# A nanobody against a Xanthomonadaceae phage-related protein

The starting design is a 120-residue nanobody that sits against the strands of a phage-related protein from Xanthomonadaceae, using its CDR loops and a little of its framework.

Target sequence: MSADAIFADAAVDLFAEQGVPATVRRGKDAPVAVTIIVQRNQERLGNYGVAVSCVDTVAFLVAAWTPQSGDVVVWTDLLGTHTRKVDGLPANDGFVATAVLHG

Starting nanobody: QVQLQESGGGLVQAGGSLRLSCAASGSTFGIVVTGWYRQAPGKQRELVAAILAVNVTYYANSVKGRFTISRDNAANTVYLQMNSLKPEDTAVYYCNVSQLDDDDDQLDYWGQGTQVTVSS

Numbering runs sequentially along each chain, without an antibody scheme. All structures and binding effects here come from prediction, and none from a lab experiment.

In CDR2, the binder's L52 lies against target A22, T23 and V74, with A53, V54 and V56 covering target P21, T23, P31 and A33. The binder's Y58 meets target T76 and D77, while its CDR1 valines, V32 and V33, touch target V74 and T81. In CDR3, L100 and Q106 rest on target T83, the D103 backbone hydrogen-bonds to target K85, and D104 forms a salt bridge with target R25.

Each step makes substitutions in the baseline, the best nanobody so far.

## The CDR loops across the target's strands

With V33Y+D103V, predicted binding to the target gets worse. The tyrosine keeps the contact with target T81 and adds a hydrogen bond, but V103 only grazes target K85, where the aspartate's backbone made a hydrogen bond. The binder's Q106 also loosens on target T83. The new bond apparently cannot cover these losses, and the start remains the baseline.

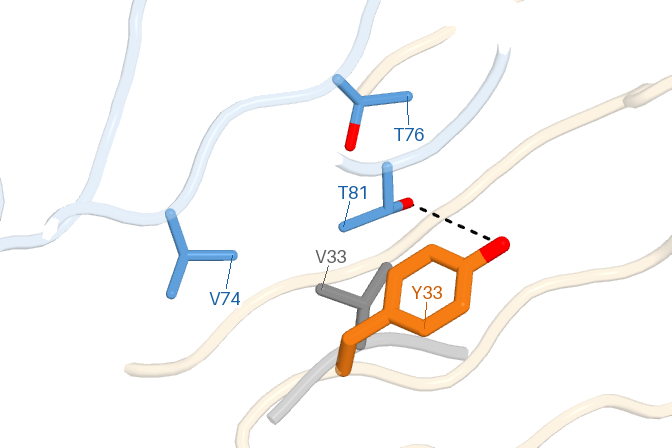
V33Y near target V74, T76 and T81, with the old side chain gray, the new one orange and target residues blue. Each close-up shows one of several predicted models, with close polar atoms joined by dashes; the text goes by what most predictions agree on, which may be fewer bonds.

The modelled interaction between the target and the L52A+N96H+D103L variant suffers badly. No reliable pose emerges, so the step is dropped. Alanine lacks the leucine's reach across target A22, T23 and V74, and D103L changes the residue bonded to target K85. Either could matter, as could N96H, although N96 has no consistent target contact.

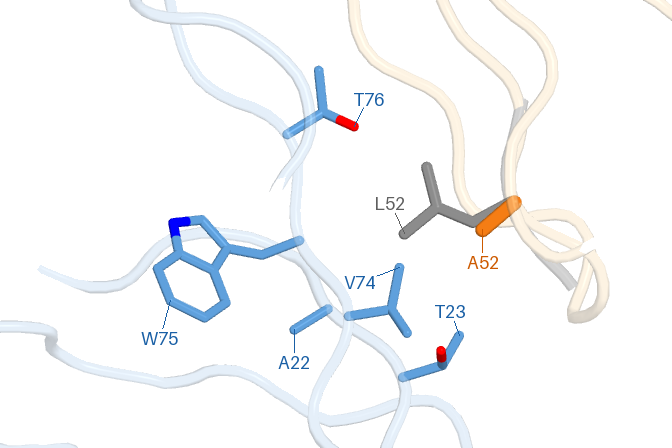
L52A, overlaid on the baseline pose, near target A22, T23, V74 and T76.

The predicted effect of L52R+L100I+D104N is strongly unfavorable, and this variant also goes without a dependable pose. Arginine brings a charge to a largely nonpolar patch, isoleucine changes the shape presented to target T83, and asparagine removes the charge that paired with target R25. All are plausible costs, and none is kept.

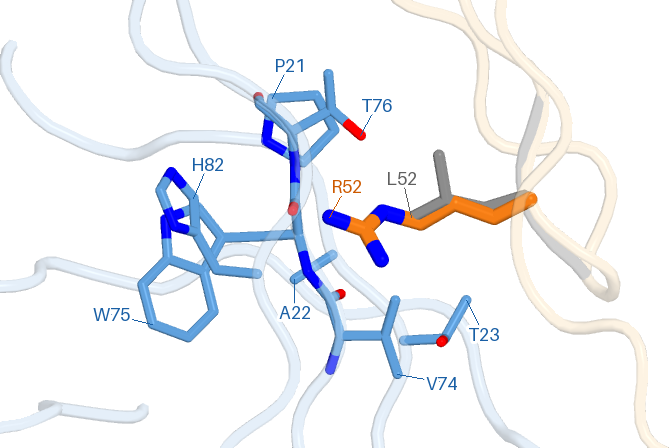
L52R, overlaid on the baseline pose, near target A22, T23, V74 and W75.

When it comes to L100P+D103G, computed binding gets much worse, and the nanobody cannot be placed with confidence. The original residues touch target T83 and K85. Proline restricts the backbone while glycine frees it, so together they may disturb the shape of CDR3. The baseline stands.

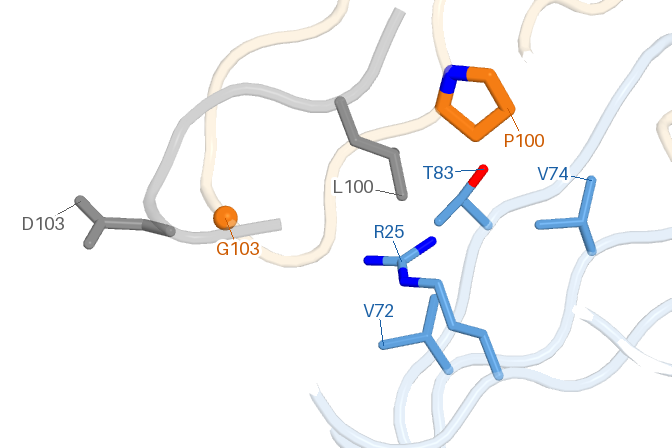
L100P+D103G near target R25, V72, V74 and T83.

## CDR2 and the flanking loops

The predicted interaction with the F29S+A53V variant benefits, making this the new baseline. Valine keeps alanine's contact with target P31 and also reaches target T23, a sensible use of a little extra nonpolar bulk. In CDR3, S98 and Q106 pick up target T81. Position 29 has no stable target contact either way, though it could act through the shape of CDR1.

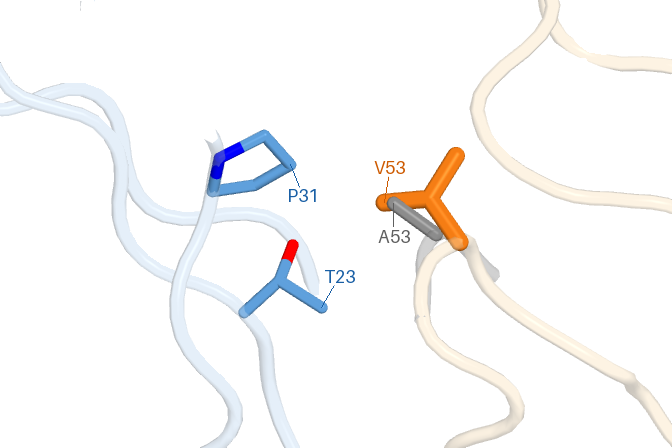
A53V beside target T23 and P31.

V53I+L100S comes out strongly unfavorable in the prediction, with no convincing pose, and is discarded. Isoleucine adds bulk where valine already meets target T23 and P31, while serine removes most of the hydrophobic side chain lying on target T83. Crowding, lost packing or both could be responsible.

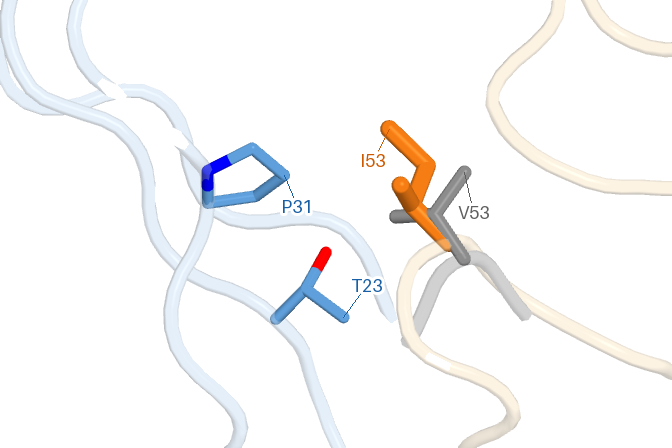
V53I beside target T23 and P31.

With Y58P+D108Q, modelled binding gets worse. Position 58 trades target D77 for P21, and Q108 gains a hydrogen bond to the target's T81 backbone. The binder's Y37 reaches target G80 and T81, while Q106 stops packing against T81. These exchanges do not clearly explain the decline, and the baseline stays.

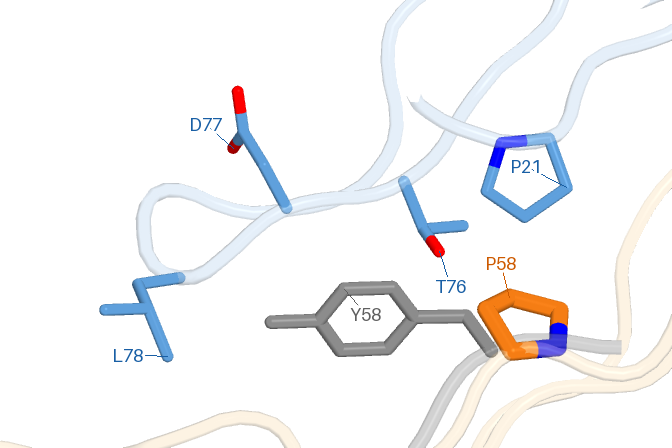
Y58P near target P21, T76, D77 and L78.

The interaction with the A50N+Y58K variant is predicted to be essentially unaffected. N50 adds a hydrogen bond to target T76, and K58 leaves target D77 to touch P21 and bond to the T76 backbone. Framework L47 loses T76. Polar groups must give up water to form such bonds, which may explain the lack of a net gain. Neither substitution is carried forward.

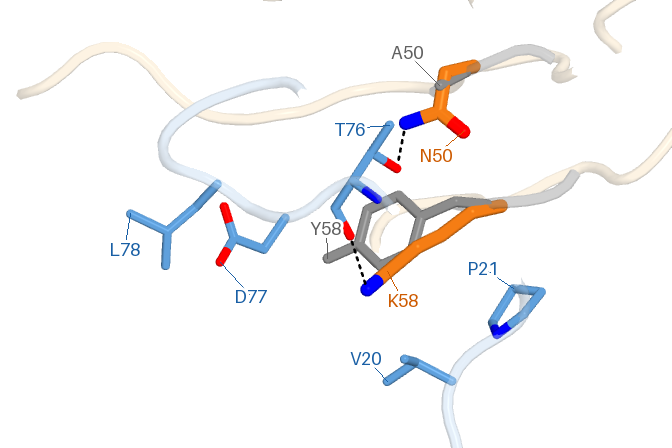
A50N+Y58K near target P21, T76 and D77.

The computed effect of V33P+L52I is strongly unfavorable, leaving no trustworthy pose and the same baseline. Proline removes a backbone NH at the position touching target T81. Isoleucine is as hydrophobic as leucine but branches closer to the backbone, so it may fit target A22, T23 and V74 less well.

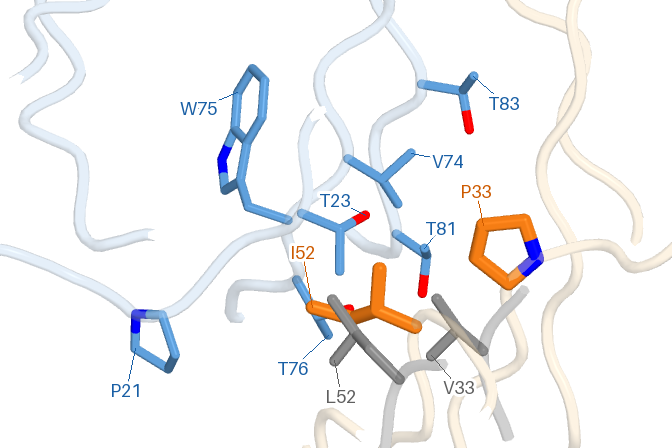
V33P+L52I near target T23, V74, T76 and T81.

## CDR3 and CDR2 on either side of target V74

When it comes to Y58N+L100F+D104E, predicted binding gets much worse. N58 leaves target D77 and hydrogen-bonds to T76, and the larger F100 spans target V72 and T83. E104 pairs with target K85, giving up the aspartate's contacts with R25 and V72, and Q106 loses its packing on target T83. The longer side chains may rearrange CDR3 at a cost, and the step is dropped.

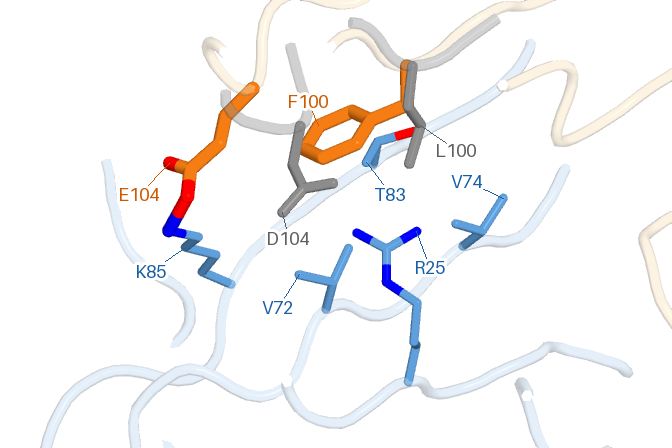
L100F+D104E near target R25, V72, T83 and K85.

The modelled interaction with the V53L+S98N variant suffers, so the baseline holds. Leucine keeps target P31 but misses T23, and N98 replaces serine's packing on target T81 with a hydrogen bond. The binder's Y37 gains contacts nearby, but Q106 loses target T81 and D104 loses target V72. Asparagine may be competing with Q106 for the same spot.

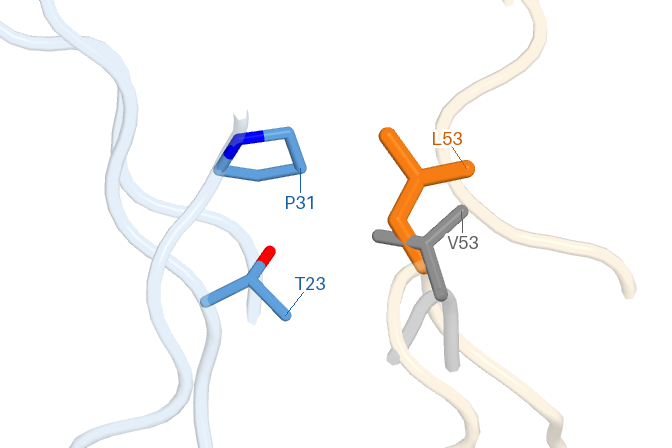
V53L beside target T23 and P31.

V56Y+L100V is predicted to be strongly unfavorable and is not kept. Tyrosine retains target P21 and A33 and extends to V34 and T35, but gives up A22 and T23. Meanwhile, the binder's L52, V53 and Y58 lose target V74, T23 and D77, respectively, suggesting that the ring displaces CDR2. V100 still touches target T83, though its shorter reach may contribute.

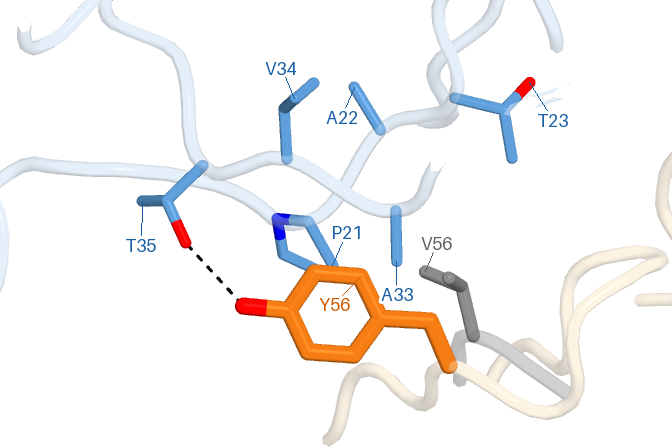
V56Y near target P21, T23, A33, V34 and T35.

With L52Y+V54L+Q106E, computed binding gets much worse, and no credible pose is found. Tyrosine may be too large for the leucine's place on target V74, and L54 adds bulk at target A33. Glutamate lacks the amide NH2 that glutamine can offer around target T81 and T83. The causes cannot be separated, and the baseline is unchanged.

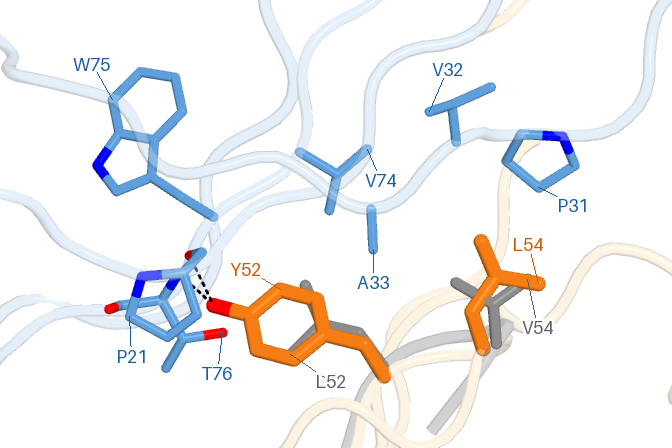
L52Y+V54L near target P31, A33, V74 and T76.

## The CDR2 edge along target P21, P31 and A33

The predicted interaction with the V53E+V54L+Y58P variant benefits, and all three substitutions enter the baseline. L54 extends from target A33 onto P31 and V32, a nonpolar stretch well suited to leucine. E53 keeps target P31 but loses T23, and P58 moves from target D77 to P21. The binder's L52 loses target V74, yet the design still gains overall. V54L and Y58P each appeared in an earlier setback, so a combined result clearly cannot be charged to every member.

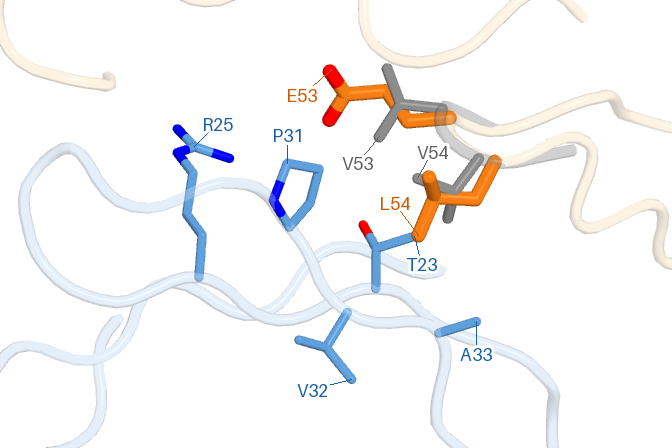
V53E+V54L near target T23, R25, P31, V32 and A33.

The modelled effect of E53D+P58Y+Q106L is about neutral, and the baseline stays. D53 forms a salt bridge with target R25, and Y58 lies on target T76 and D77 and bonds to the L78 backbone. L106 still touches target T83, but its side chain cannot hydrogen-bond, and the glutamine's bonds to T81 and T83 disappear. Gains in CDR2 may offset losses in CDR3.

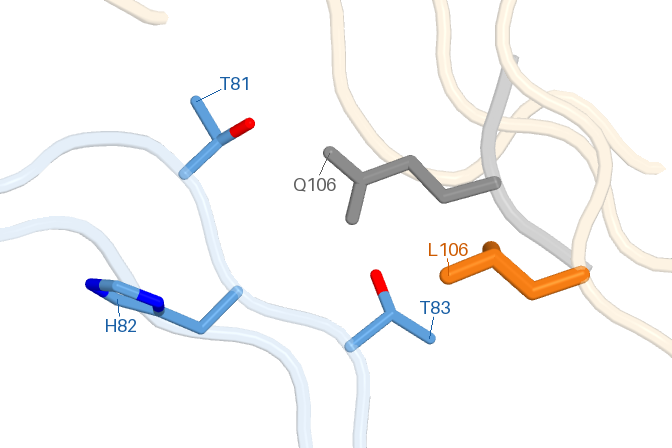
Q106L beside target T81, H82 and T83.

When it comes to V56I+L107E, predicted binding gets better, and this becomes the baseline. Isoleucine touches target P21 and A33 just as valine does, perhaps filling the space more fully. Position 107 makes no lasting target contact before or after. The visible gains are elsewhere: the binder's V32 and V33 meet target V74, and Y37 bonds to the target's T81 backbone. The contacts do not reveal which substitution is responsible.

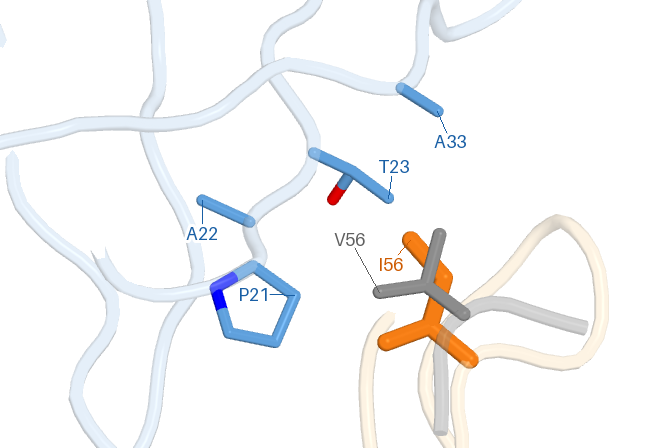
V56I near target P21, A22, T23 and A33.

The computed interaction with the V32T+I56V variant is roughly unaffected, although the pose shifts. The more polar T32 only brushes target R25 and V74, and V56 sits lightly on target P21, T23 and A33. The binder's Y37 finds new hydrogen bonds to the target backbone at D77 and G80, which may compensate. The baseline is retained.

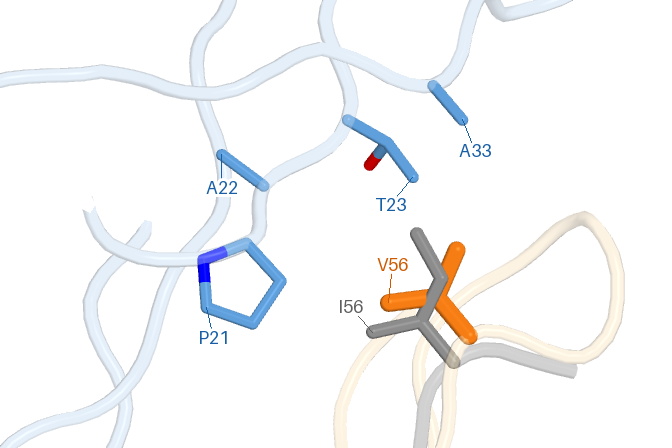
I56V near target P21, A22, T23 and A33.

E53A+I56V has a strongly unfavorable predicted effect and is dropped. In the current baseline, E53 forms a salt bridge with target R25 and rests on P31, whereas alanine loses the charge pair and hardly reaches the surface. V56 keeps target P21 and A33, but CDR1 loses target V74. Since I56V was tolerated alongside V32T, E53A is the likelier cause, though it is never tried alone.

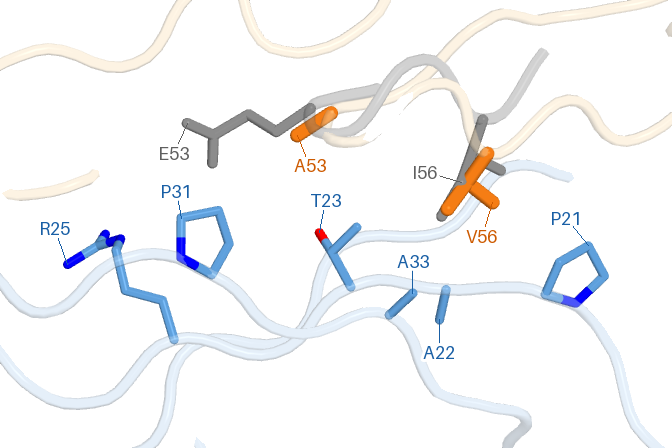
E53A+I56V near target P21, R25, P31 and A33.

## The whole interface

The best design overall is F29S+A53E+V54L+V56I+Y58P+L107E relative to the start. It is predicted to bind far better, with a confidently modelled interface.

Final nanobody: QVQLQESGGGLVQAGGSLRLSCAASGSTSGIVVTGWYRQAPGKQRELVAAILELNITPYANSVKGRFTISRDNAANTVYLQMNSLKPEDTAVYYCNVSQLDDDDDQEDYWGQGTQVTVSS

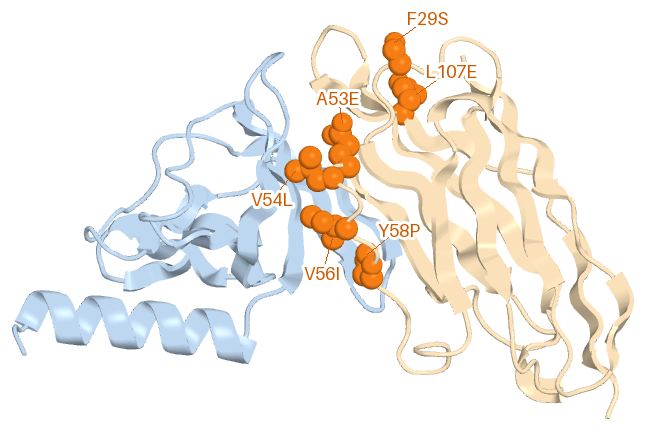
The final complex, with the target pale blue, the binder pale orange and side chains that differ from the start shown as orange spheres.

The predictions favor medium-sized aliphatic side chains along the target's strands. The binder's L52 covers target A22, T23 and V74, L54 covers target P31, V32 and A33, and I56 covers target P21 and A33. The CDR1 valines add to the packing on target V74, and L100 ends up on target V72. In the framework, L47 lies on target T76, G80 and T81, with Y37 hydrogen-bonding to T81. Position 58 looks more permissive, with proline, tyrosine and lysine all appearing in variants that hold level or improve.

Around that nonpolar center, the models favor acidic residues facing the target's basic ones. The binder's E53 pairs with target R25, D104 with target K28 and D105 with target K85, which also bonds to the D103 backbone. Q106 rests on target T83.

The predictions argue most against replacing L52 or L100, since every variant that does so fares much worse, even with a similar side chain. They also disfavor changing D103 or D104, putting a large ring or proline at position 33, placing tyrosine at 56, and trimming E53 to alanine. These substitutions all come in combinations, so each warning is an inference. Across the steps, extra hydrogen bonds seem to offer little when they come at the expense of existing packing.